Side-chain swaps in a nanobody against a RelE/ParE family toxin

The target is a RelE/ParE family toxin from a type II toxin-antitoxin system of Pseudomonadota.

Target sequence: MRLVWSAMARNDRLRIMTVVAQDNPAAAVALDEAFRDKARRAARNPRLYKPGRCIETHEIVVTPNYVMIYQVQEDEVEILRILHARQQWP

Starting nanobody, numbered sequentially along the chain: QVQLQESGGGLVQAGGSLRLSCAASGRTDILKTMGWFRQAPGKEREFVTAIRLASGSTNYADSVKGRFTISRDNAKNTAYLQMNSLKPEDTAVYYCAGSEFRALTNEALYQYWGQGTQVTVSS

Structure prediction before any mutation:
């Protein structure tokens, strides 16, 4: 399926990268690569990850601290947000 | 960031037609989807229809398929709801909604809301 990043998810990636890189640039790169790699897996197998708390969404636990939210429609997987695990969603 | 303004509501006889408009203003470049929800007295708000602004793809609640048509004019940042063959059970406040996502039916994925316009279908 096609992979699409929402504007909010792209902003989430940038914000997380910026914060983590202040302490450890290599860890920030590794984390962002994990976001990308998990998103690509969801696009190849949209039912791989469990349904999310919000109807019509799925959640990817990337690390204990970060969850990616996506939806599936037509021929697309859209990454909606990347949230800290304690962050409220929706 | 985005304001939505509905217009076109009113009173119409059963079997009649009505056209609603929703004009978006402000940061309209961030909108990916516009749609319509409705709330009858004493009921929860429910999905009616939505359109992805870039592709033009649409989805409809089963209760309105074949009777309602959503369209958009991207140059005017406006979505339209043509309602035909109206029934008394279509009586509700109709809300325009907008999303930064390619949202479907879940109202939680819509960030922007109009104030609503009353549609009343008499028998």
């Amino acid at each position: 399926m096609r992979l699409v990043w929402s504007a909010m998810a792209r902003n989430d990636r940038l914000r997380i990268m910026t914060v983590v890189a202040q302490d450890n640039p290599a860890a920030a790169v590794a984390l962002d690569e994990a976001f990308r790699d998990k998103a690509r897996r969801a696009a190849r197998n949209p039912r791989l990850y469990k349904p999310g708390r919000c109807i019509e969404t799925h959640e990817i636990v990337v690390t204990p601290n970060y969850v990616m939210i996506y939806q599936v429609q037509e021929d697309e997987v859209e990454i909606l947000r990347i949230l800290h695990a304690r962050q409220q969603w929706p | 960031q985005v304001q939505l303004q509905e217009s076109g509501g009113g009173l119409v006889q059963a079997g009649g037609s009505l056209r609603l408009s929703c004009a978006a203003s402000g940061r309209t470049d961030i909108l990916k989807t516009m749609g319509w929800f409705r709330q009858a007295p004493g009921k929860e708000r429910e999905f009616v229809t939505a359109i992805r602004l870039a592709s033009g793809s649409t989805n409809y609640a089963d209760s309105v398929k074949g009777r309602f048509t959503i369209s958009r004019d991207n140059a005017k940042n406006t979505a339209y709801l043509q309602m035909n063959s109206l029934k008394p059970e279509d009586t509700a406040v109709y809300y325009c909604a907008g999303s930064e996502f390619r949202a479907l039916t879940n109202e939680a994925l819509y960030q922007y809301w109009g104030q609503g316009t009353q549609v009343t279908v008499s028998s």

Every structure and change in binding described here is a computational prediction, not an experimental observation.

Problem. In the binder's CDR3 loop, Ala103 grazes target Gln71 and Gln73. What affinity change is expected for Ala103→Ser?

Solution. None to speak of is predicted, so the starting design remains the parent sequence. Serine hydrogen-bonds to target Gln71 and binder Leu109 gains contact there, but hydrogen bonds disappear from binder Ser57 to target Glu74 and from the binder's Arg102 backbone to target Gln71 and Gln73. Gains and losses may cancel.

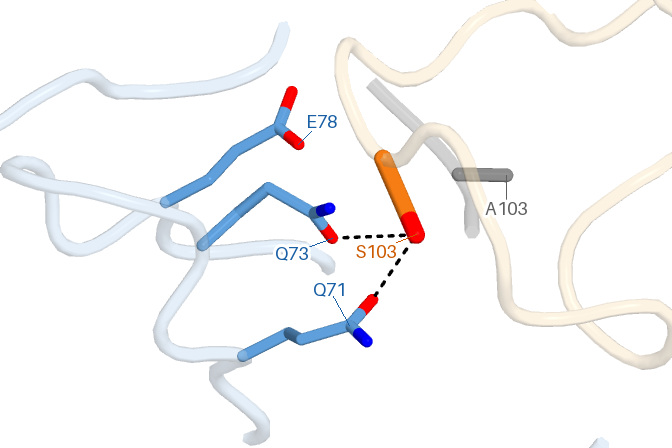
Ala103→Ser beside target Gln71, Gln73 and Glu78, with the old side chain gray, the new one orange and target residues blue. Here and below, any dashes link polar atoms that lie close in one sampled model; the text follows the consensus of the predictions, so the two can differ.

Problem. CDR3's Phe101 rests against target Ser6, Met8, Leu80 and Arg81. How does Phe101→Asp affect the bound state?

Solution. The modelled complex is greatly destabilised, and no reliable binding arrangement emerges. A small, charged side chain probably cannot replace a ring lying against greasy methionine and leucine.

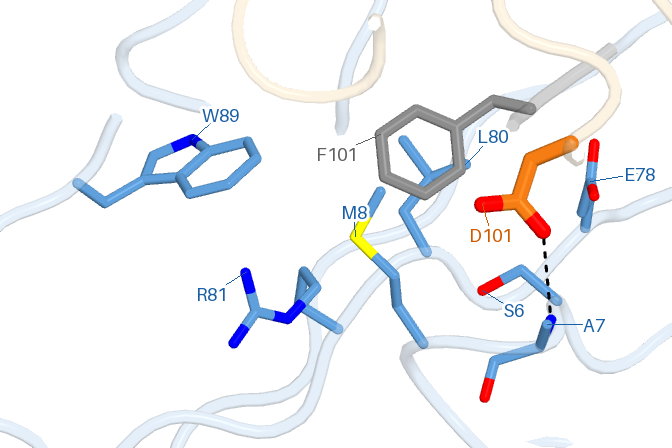
Phe101→Asp with target Ser6, Met8, Leu80 and Arg81.

Problem. Binder Ala103 lies at the edge of contact, while neighbouring Leu104 leans on target Gln73. Which should bind more tightly, the mutant with Ala103→Gly and Leu104→Phe or the parent sequence?

Solution. The mutant is predicted to, and it becomes the parent sequence. Glycine skims target Gln71, Gln73 and Glu78, and phenylalanine only brushes Gln73. The hydrogen bonds lost with Ala103→Ser vanish here too, so the contacts do not explain the gain.

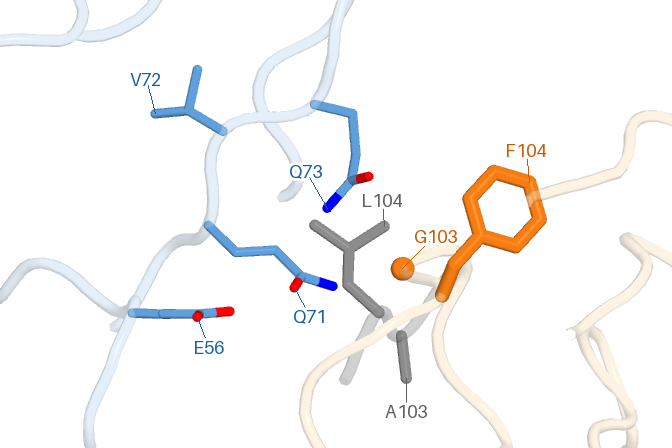
Ala103→Gly and Leu104→Phe near target Glu56, Gln71 and Gln73.

Problem. Binder Gly103 makes only glancing contact, while CDR3's Asn106 hydrogen-bonds to the backbone of target Ile55. Does Gly103→Gln with Asn106→Ser improve affinity?

Solution. No, predicted affinity drops sharply, and the mutant cannot be placed with confidence. Glutamine may crowd the loop, or serine may be too short to reach the target backbone.

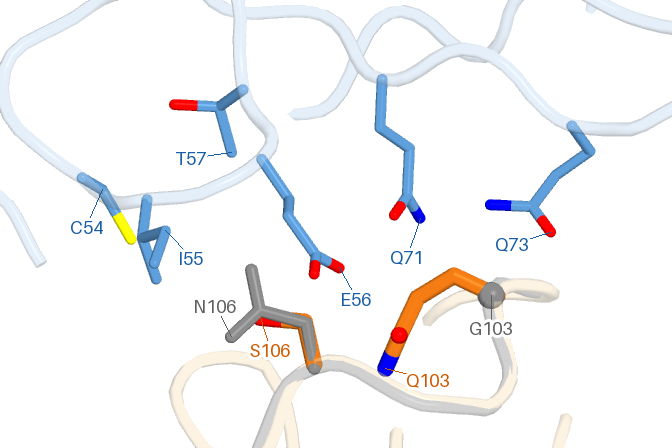
Gly103→Gln and Asn106→Ser, laid onto the parent's pose, near target Ile55, Gln71 and Gln73.

Problem. CDR3's Arg102 forms a salt bridge with target Glu76, lies against Val4 and Glu78, and hydrogen-bonds to Glu78 through its own backbone. The target's like-charged Arg2 is close by. What affinity change do you expect for Arg102→His?

Solution. A large predicted decrease, with no dependable structure. Histidine is shorter and mostly neutral, so it probably cannot keep the salt bridge.

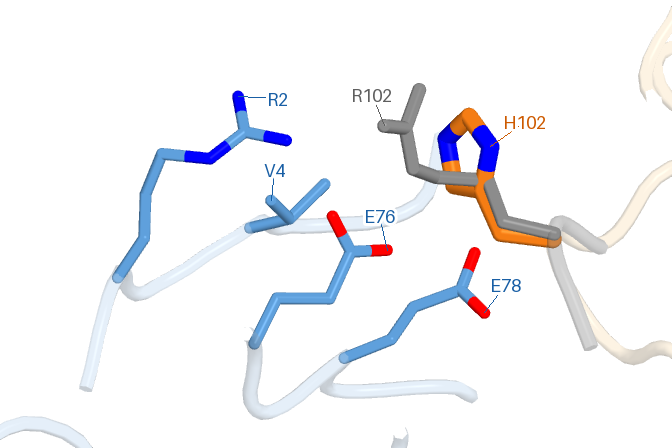
Arg102→His, laid onto the parent's pose, near target Arg2, Val4, Glu76 and Glu78.

Problem. Binder Arg102 pairs with target Glu76, and CDR3's Leu109 nestles against target Leu80 and Trp89. What do Arg102→Lys and Leu109→Tyr together do to the bound state?

Solution. They strongly destabilise it in the model, leaving its geometry uncertain. Lysine keeps the charge but lacks arginine's broad hydrogen-bonding head, and tyrosine may be too bulky. Either could be responsible.

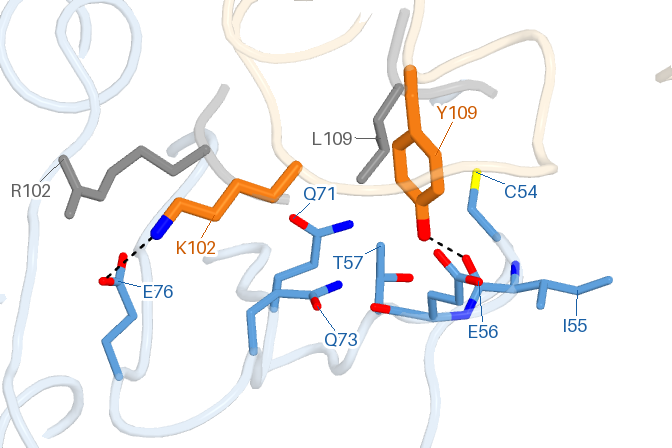
Arg102→Lys and Leu109→Tyr with target Ile55, Thr57, Gln71 and Glu76.

Problem. Consider binder Arg102 alone again, near both target Glu76 and Arg2. Which binds more tightly, the Arg102→Ser mutant or the parent sequence?

Solution. The parent sequence, by a wide computed margin. Serine keeps the backbone hydrogen bond to target Glu78 and adds a side-chain bond to it, but gives up the salt bridge and the packing. Those apparently matter more than escaping repulsion from target Arg2.

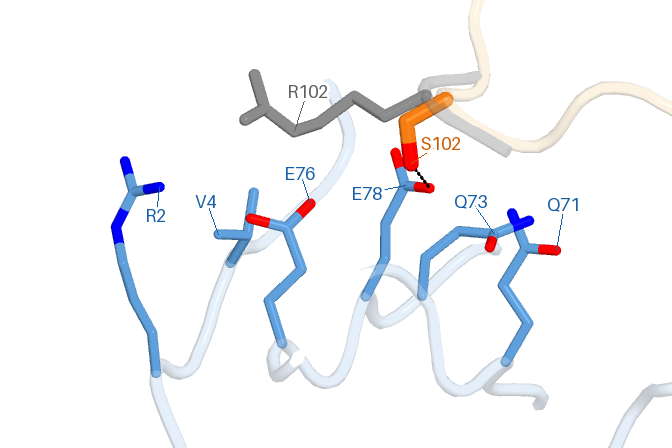
Arg102→Ser with target Arg2, Val4, Glu76 and Glu78.

Problem. Binder Phe101 covers target Ser6, Met8 and Leu80, while binder Phe104 brushes target Gln73. Is affinity improved by Phe101→Tyr with Phe104→Met?

Solution. No, predicted affinity falls. Both new residues keep the same partners, so the contacts offer no explanation. Burying tyrosine's hydroxyl might carry a cost, but the methionine could equally be at fault.

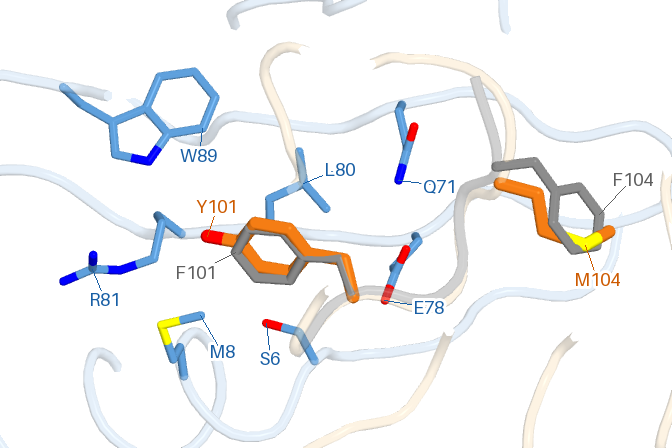
Phe101→Tyr and Phe104→Met with target Ser6, Met8, Gln71 and Leu80.

Problem. In CDR3, Thr105 hydrogen-bonds to target Glu56, and Asn106 to the backbone of target Ile55. What is the expected affinity change for Thr105→Arg with Asn106→Arg?

Solution. A steep computed decrease, without a convincing docked position. Although a nearby glutamate might seem to invite arginine, this stretch probably needs short polar groups at close range.

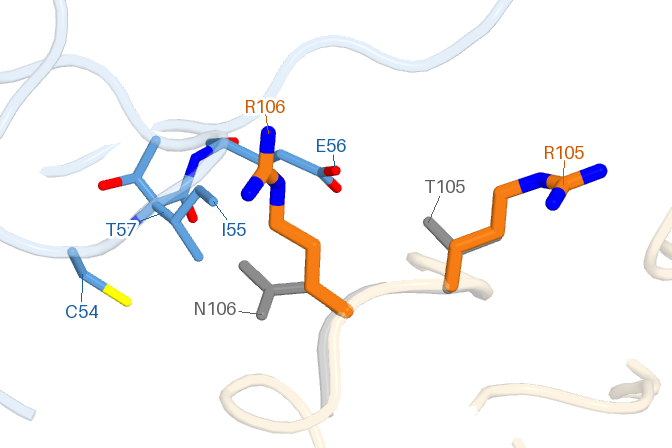
Thr105→Arg and Asn106→Arg, laid onto the parent's pose, near target Ile55 and Glu56.

Problem. Binder Asn106 holds the target's Ile55 backbone, and binder Leu109 meets target Leu80 and Trp89. How would you characterise the bound state after Asn106→Tyr and Leu109→Val?

Solution. It is predicted to be much less stable, and its contacts cannot be trusted. Tyrosine may spoil the hydrogen bond, while valine may fall short of the hydrophobic patch.

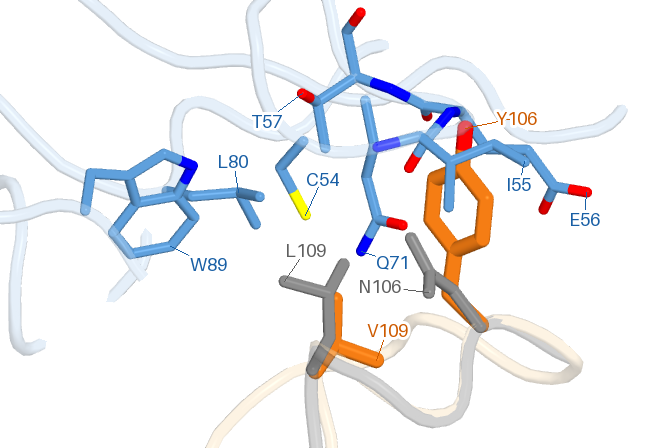
Asn106→Tyr and Leu109→Val, laid onto the parent's pose, near target Ile55, Leu80 and Trp89.

Problem. Return to binder Phe101, seated on target Ser6, Met8 and Leu80. Which holds the target more tightly, the Phe101→Glu mutant or the parent sequence?

Solution. The prediction heavily favors the parent sequence, and the mutant finds no clear placement. Glutamate reaches further than aspartate but presumably shares its difficulty, putting charge against a largely nonpolar surface.

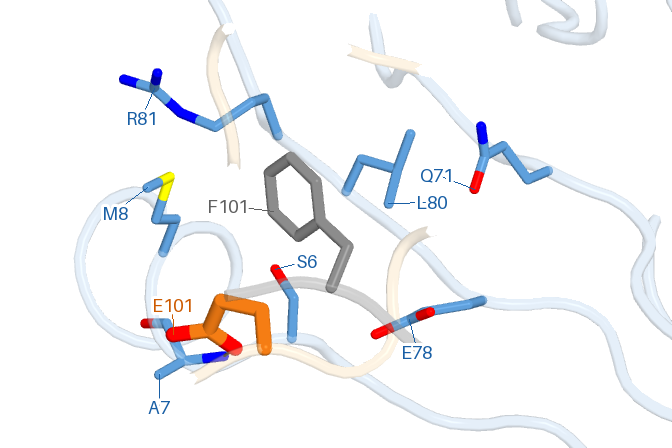
Phe101→Glu with target Ser6, Met8, Leu80 and Arg81.

Problem. Neither Thr33 in CDR1 nor Ser57 in CDR2 now touches the target consistently. Does Thr33→Val with Ser57→Arg raise affinity?

Solution. Yes, predicted affinity improves, and both swaps enter the parent sequence. Arginine forms a salt bridge with target Glu74, while valine makes no lasting contact. The charge pair is a plausible cause, though neither swap is tested alone.

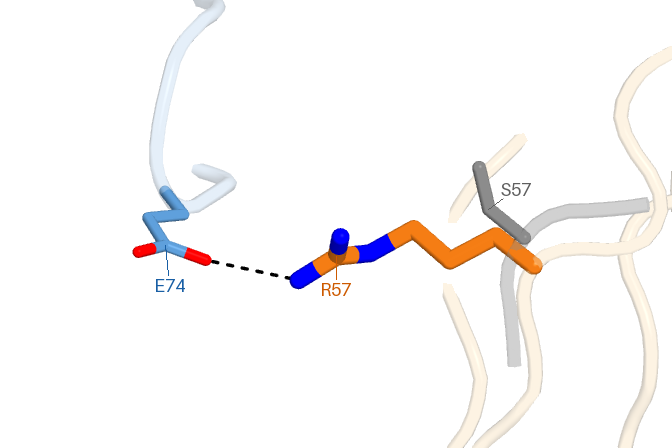
Ser57→Arg with target Glu74.

Problem. Binder Phe101 sits on target Ser6, Met8 and Leu80, and binder Arg102 engages target Glu76 and Glu78. What change in affinity should follow Phe101→His with Arg102→Thr?

Solution. A large decrease is predicted, with no trustworthy complex. The pair probably weakens hydrophobic packing while removing the charge needed for the salt bridge.

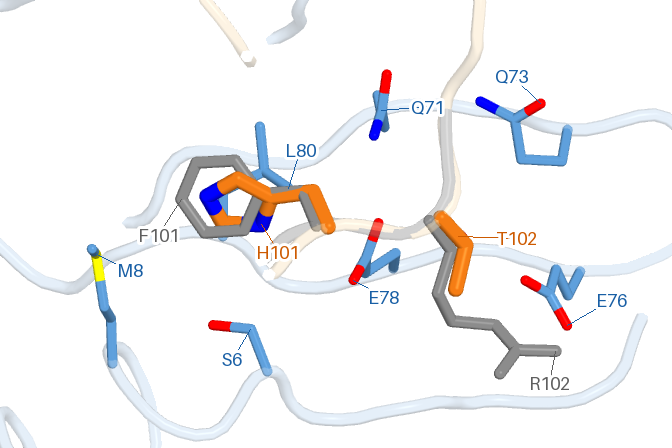
Phe101→His and Arg102→Thr, laid onto the parent's pose, near target Met8, Glu76, Glu78 and Leu80.

Problem. Just beyond binder Phe101 and its hydrophobic patch, binder Gly103 skims target Gln71, Gln73 and Glu78. How does the bound state respond to Phe101→Asn with Gly103→Thr?

Solution. It is severely destabilised in the model, and the binder's position is unclear. Asparagine likely covers the patch poorly, and branched threonine may strain the loop.

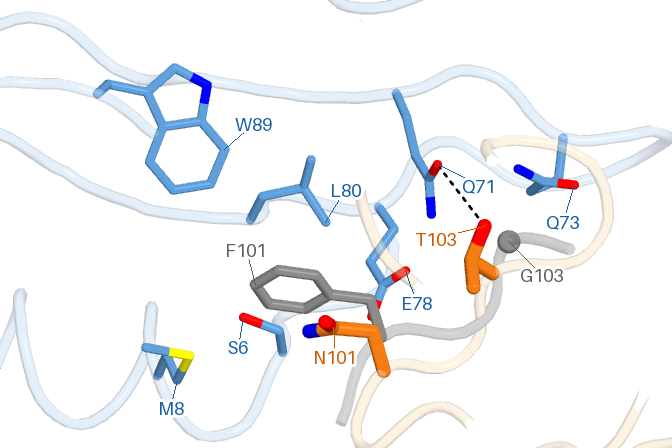
Phe101→Asn and Gly103→Thr with target Met8, Gln71, Gln73 and Leu80.

Problem. Asp29 in CDR1 has no regular partner on the target. Which binds more tightly, the Asp29→Ser mutant or the parent sequence?

Solution. Neither; they are predicted to be about equivalent, so aspartate stays. Serine finds no partner either, which suggests that this position contributes little to the interface.

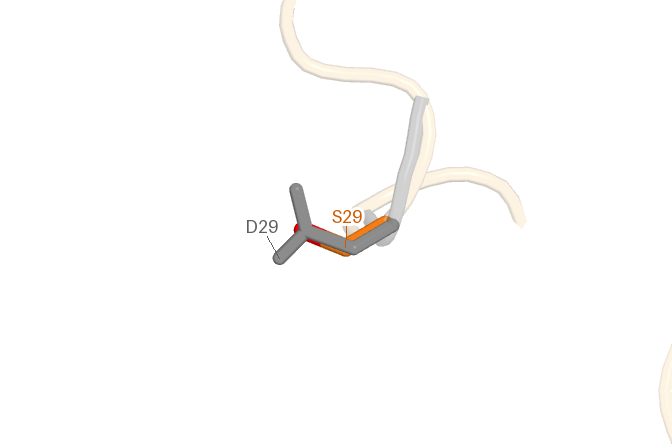
Asp29→Ser, with no target residue near enough to draw.

Problem. Binder Phe101 lies across target Ser6, Met8 and Leu80, while binder Arg102 forms a salt bridge with target Glu76 and a backbone hydrogen bond to target Glu78. Can you tell whether Phe101→Pro with Arg102→Leu improves affinity?

Solution. No, predicted affinity drops steeply, and no well-defined complex appears. Proline removes the aromatic ring and may distort the loop's backbone, while uncharged leucine cannot form the salt bridge. Either swap, or both, could account for the loss.

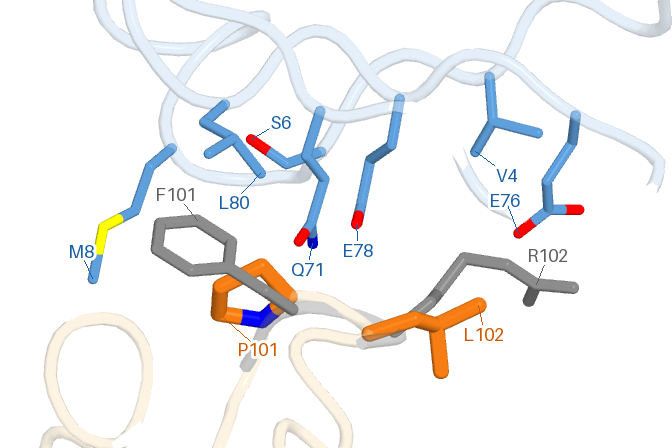
Phe101→Pro and Arg102→Leu, laid onto the parent's pose, near target Ser6, Met8, Glu76, Glu78 and Leu80.

Problem. CDR3's Gln111 lies against target Met8. What affinity change is expected for Gln111→His?

Solution. A computed increase, and histidine joins the parent sequence. It touches the same methionine, so the contacts alone do not explain the gain. Perhaps a flat ring fits that sulfur-containing side chain better than a flexible amide does.

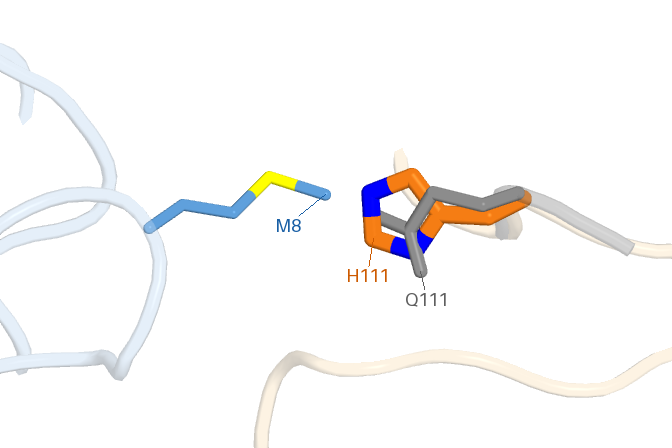
Gln111→His with target Met8.

Problem. CDR3's Ala108 only just reaches target Cys54. What is the impact of Ala108→Glu on the bound state?

Solution. Its predicted stability is essentially unaltered, and alanine stays. Glutamate settles against target Cys54, as does binder Leu109, but the cost of partly stripping water from a charge may offset the added packing.

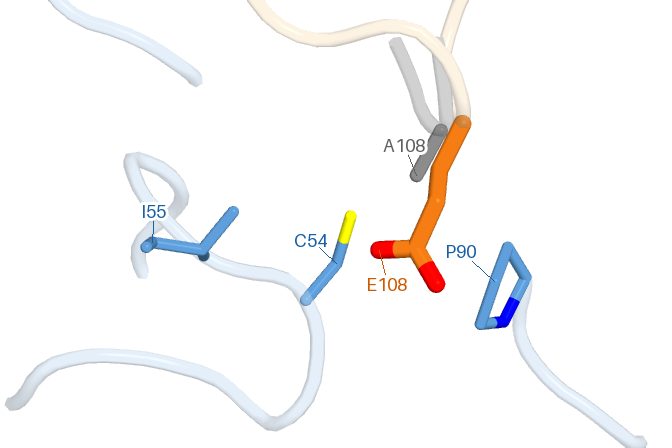
Ala108→Glu with target Cys54, Ile55 and Pro90.

Problem. Binder Asn106 bonds to the target's Ile55 backbone, and binder His111 rests on target Met8. Which binds more tightly, the mutant with Asn106→Leu and His111→Arg or the parent sequence?

Solution. The parent sequence is predicted to bind far more tightly, and the mutant adopts no credible arrangement. Leucine's side chain cannot hydrogen-bond, and arginine may suit methionine poorly, but their effects cannot be separated.

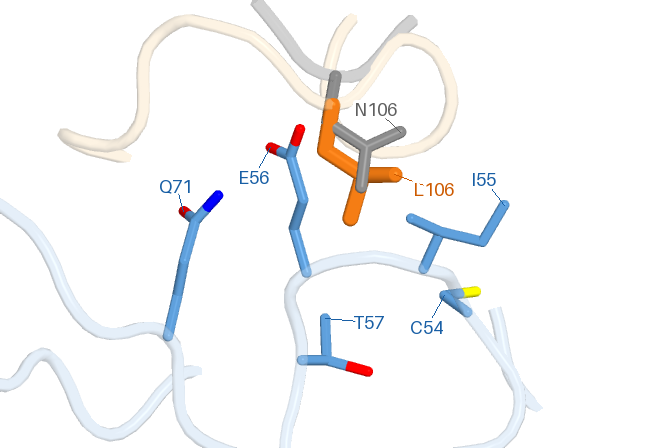
Asn106→Leu with target Cys54, Ile55, Glu56 and Thr57.

The best design overall carries Thr33→Val, Ser57→Arg, Ala103→Gly, Leu104→Phe and Gln111→His. It is predicted to bind far better than the starting nanobody, with moderate confidence in the modelled interface.

Final sequence: QVQLQESGGGLVQAGGSLRLSCAASGRTDILKVMGWFRQAPGKEREFVTAIRLASGRTNYADSVKGRFTISRDNAKNTAYLQMNSLKPEDTAVYYCAGSEFRGFTNEALYHYWGQGTQVTVSS

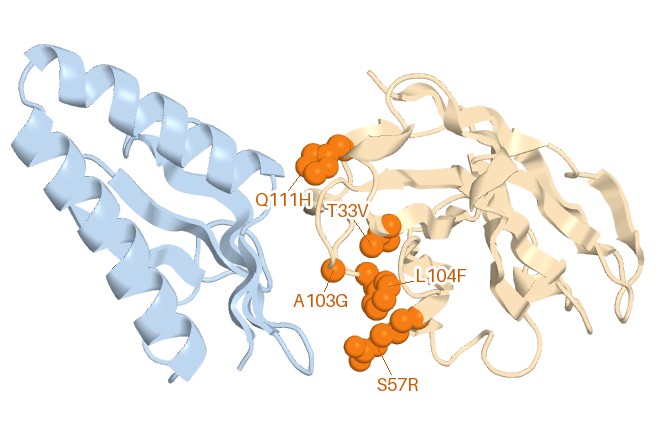
The final complex, with the target pale blue, the binder pale orange and the side chains that differ from the start as orange spheres.

What, then, does this target want? The predictions favor an interface carried by CDR3: phenylalanine at 101 on target Ser6, Met8, Leu80 and Arg81, and arginine at 102 against target Glu76 and Glu78. They also favor keeping binder Asn106 for the target's Ile55 backbone and binder Leu109 for target Leu80 and Trp89, although that evidence comes only from paired swaps.

Around this core, they favor histidine at 111 beside target Met8, glycine at 103 together with phenylalanine at 104, and positive charge in CDR2. In the final model, binder Arg57, introduced alongside Val33, pairs with target Glu74 and Asp75, while the original binder Arg52 pairs with target Glu76. On these predictions, the swaps to avoid are those that put an acid at 101 or a shorter side chain at 102, and probably any that disturb the hydrogen bond from 106.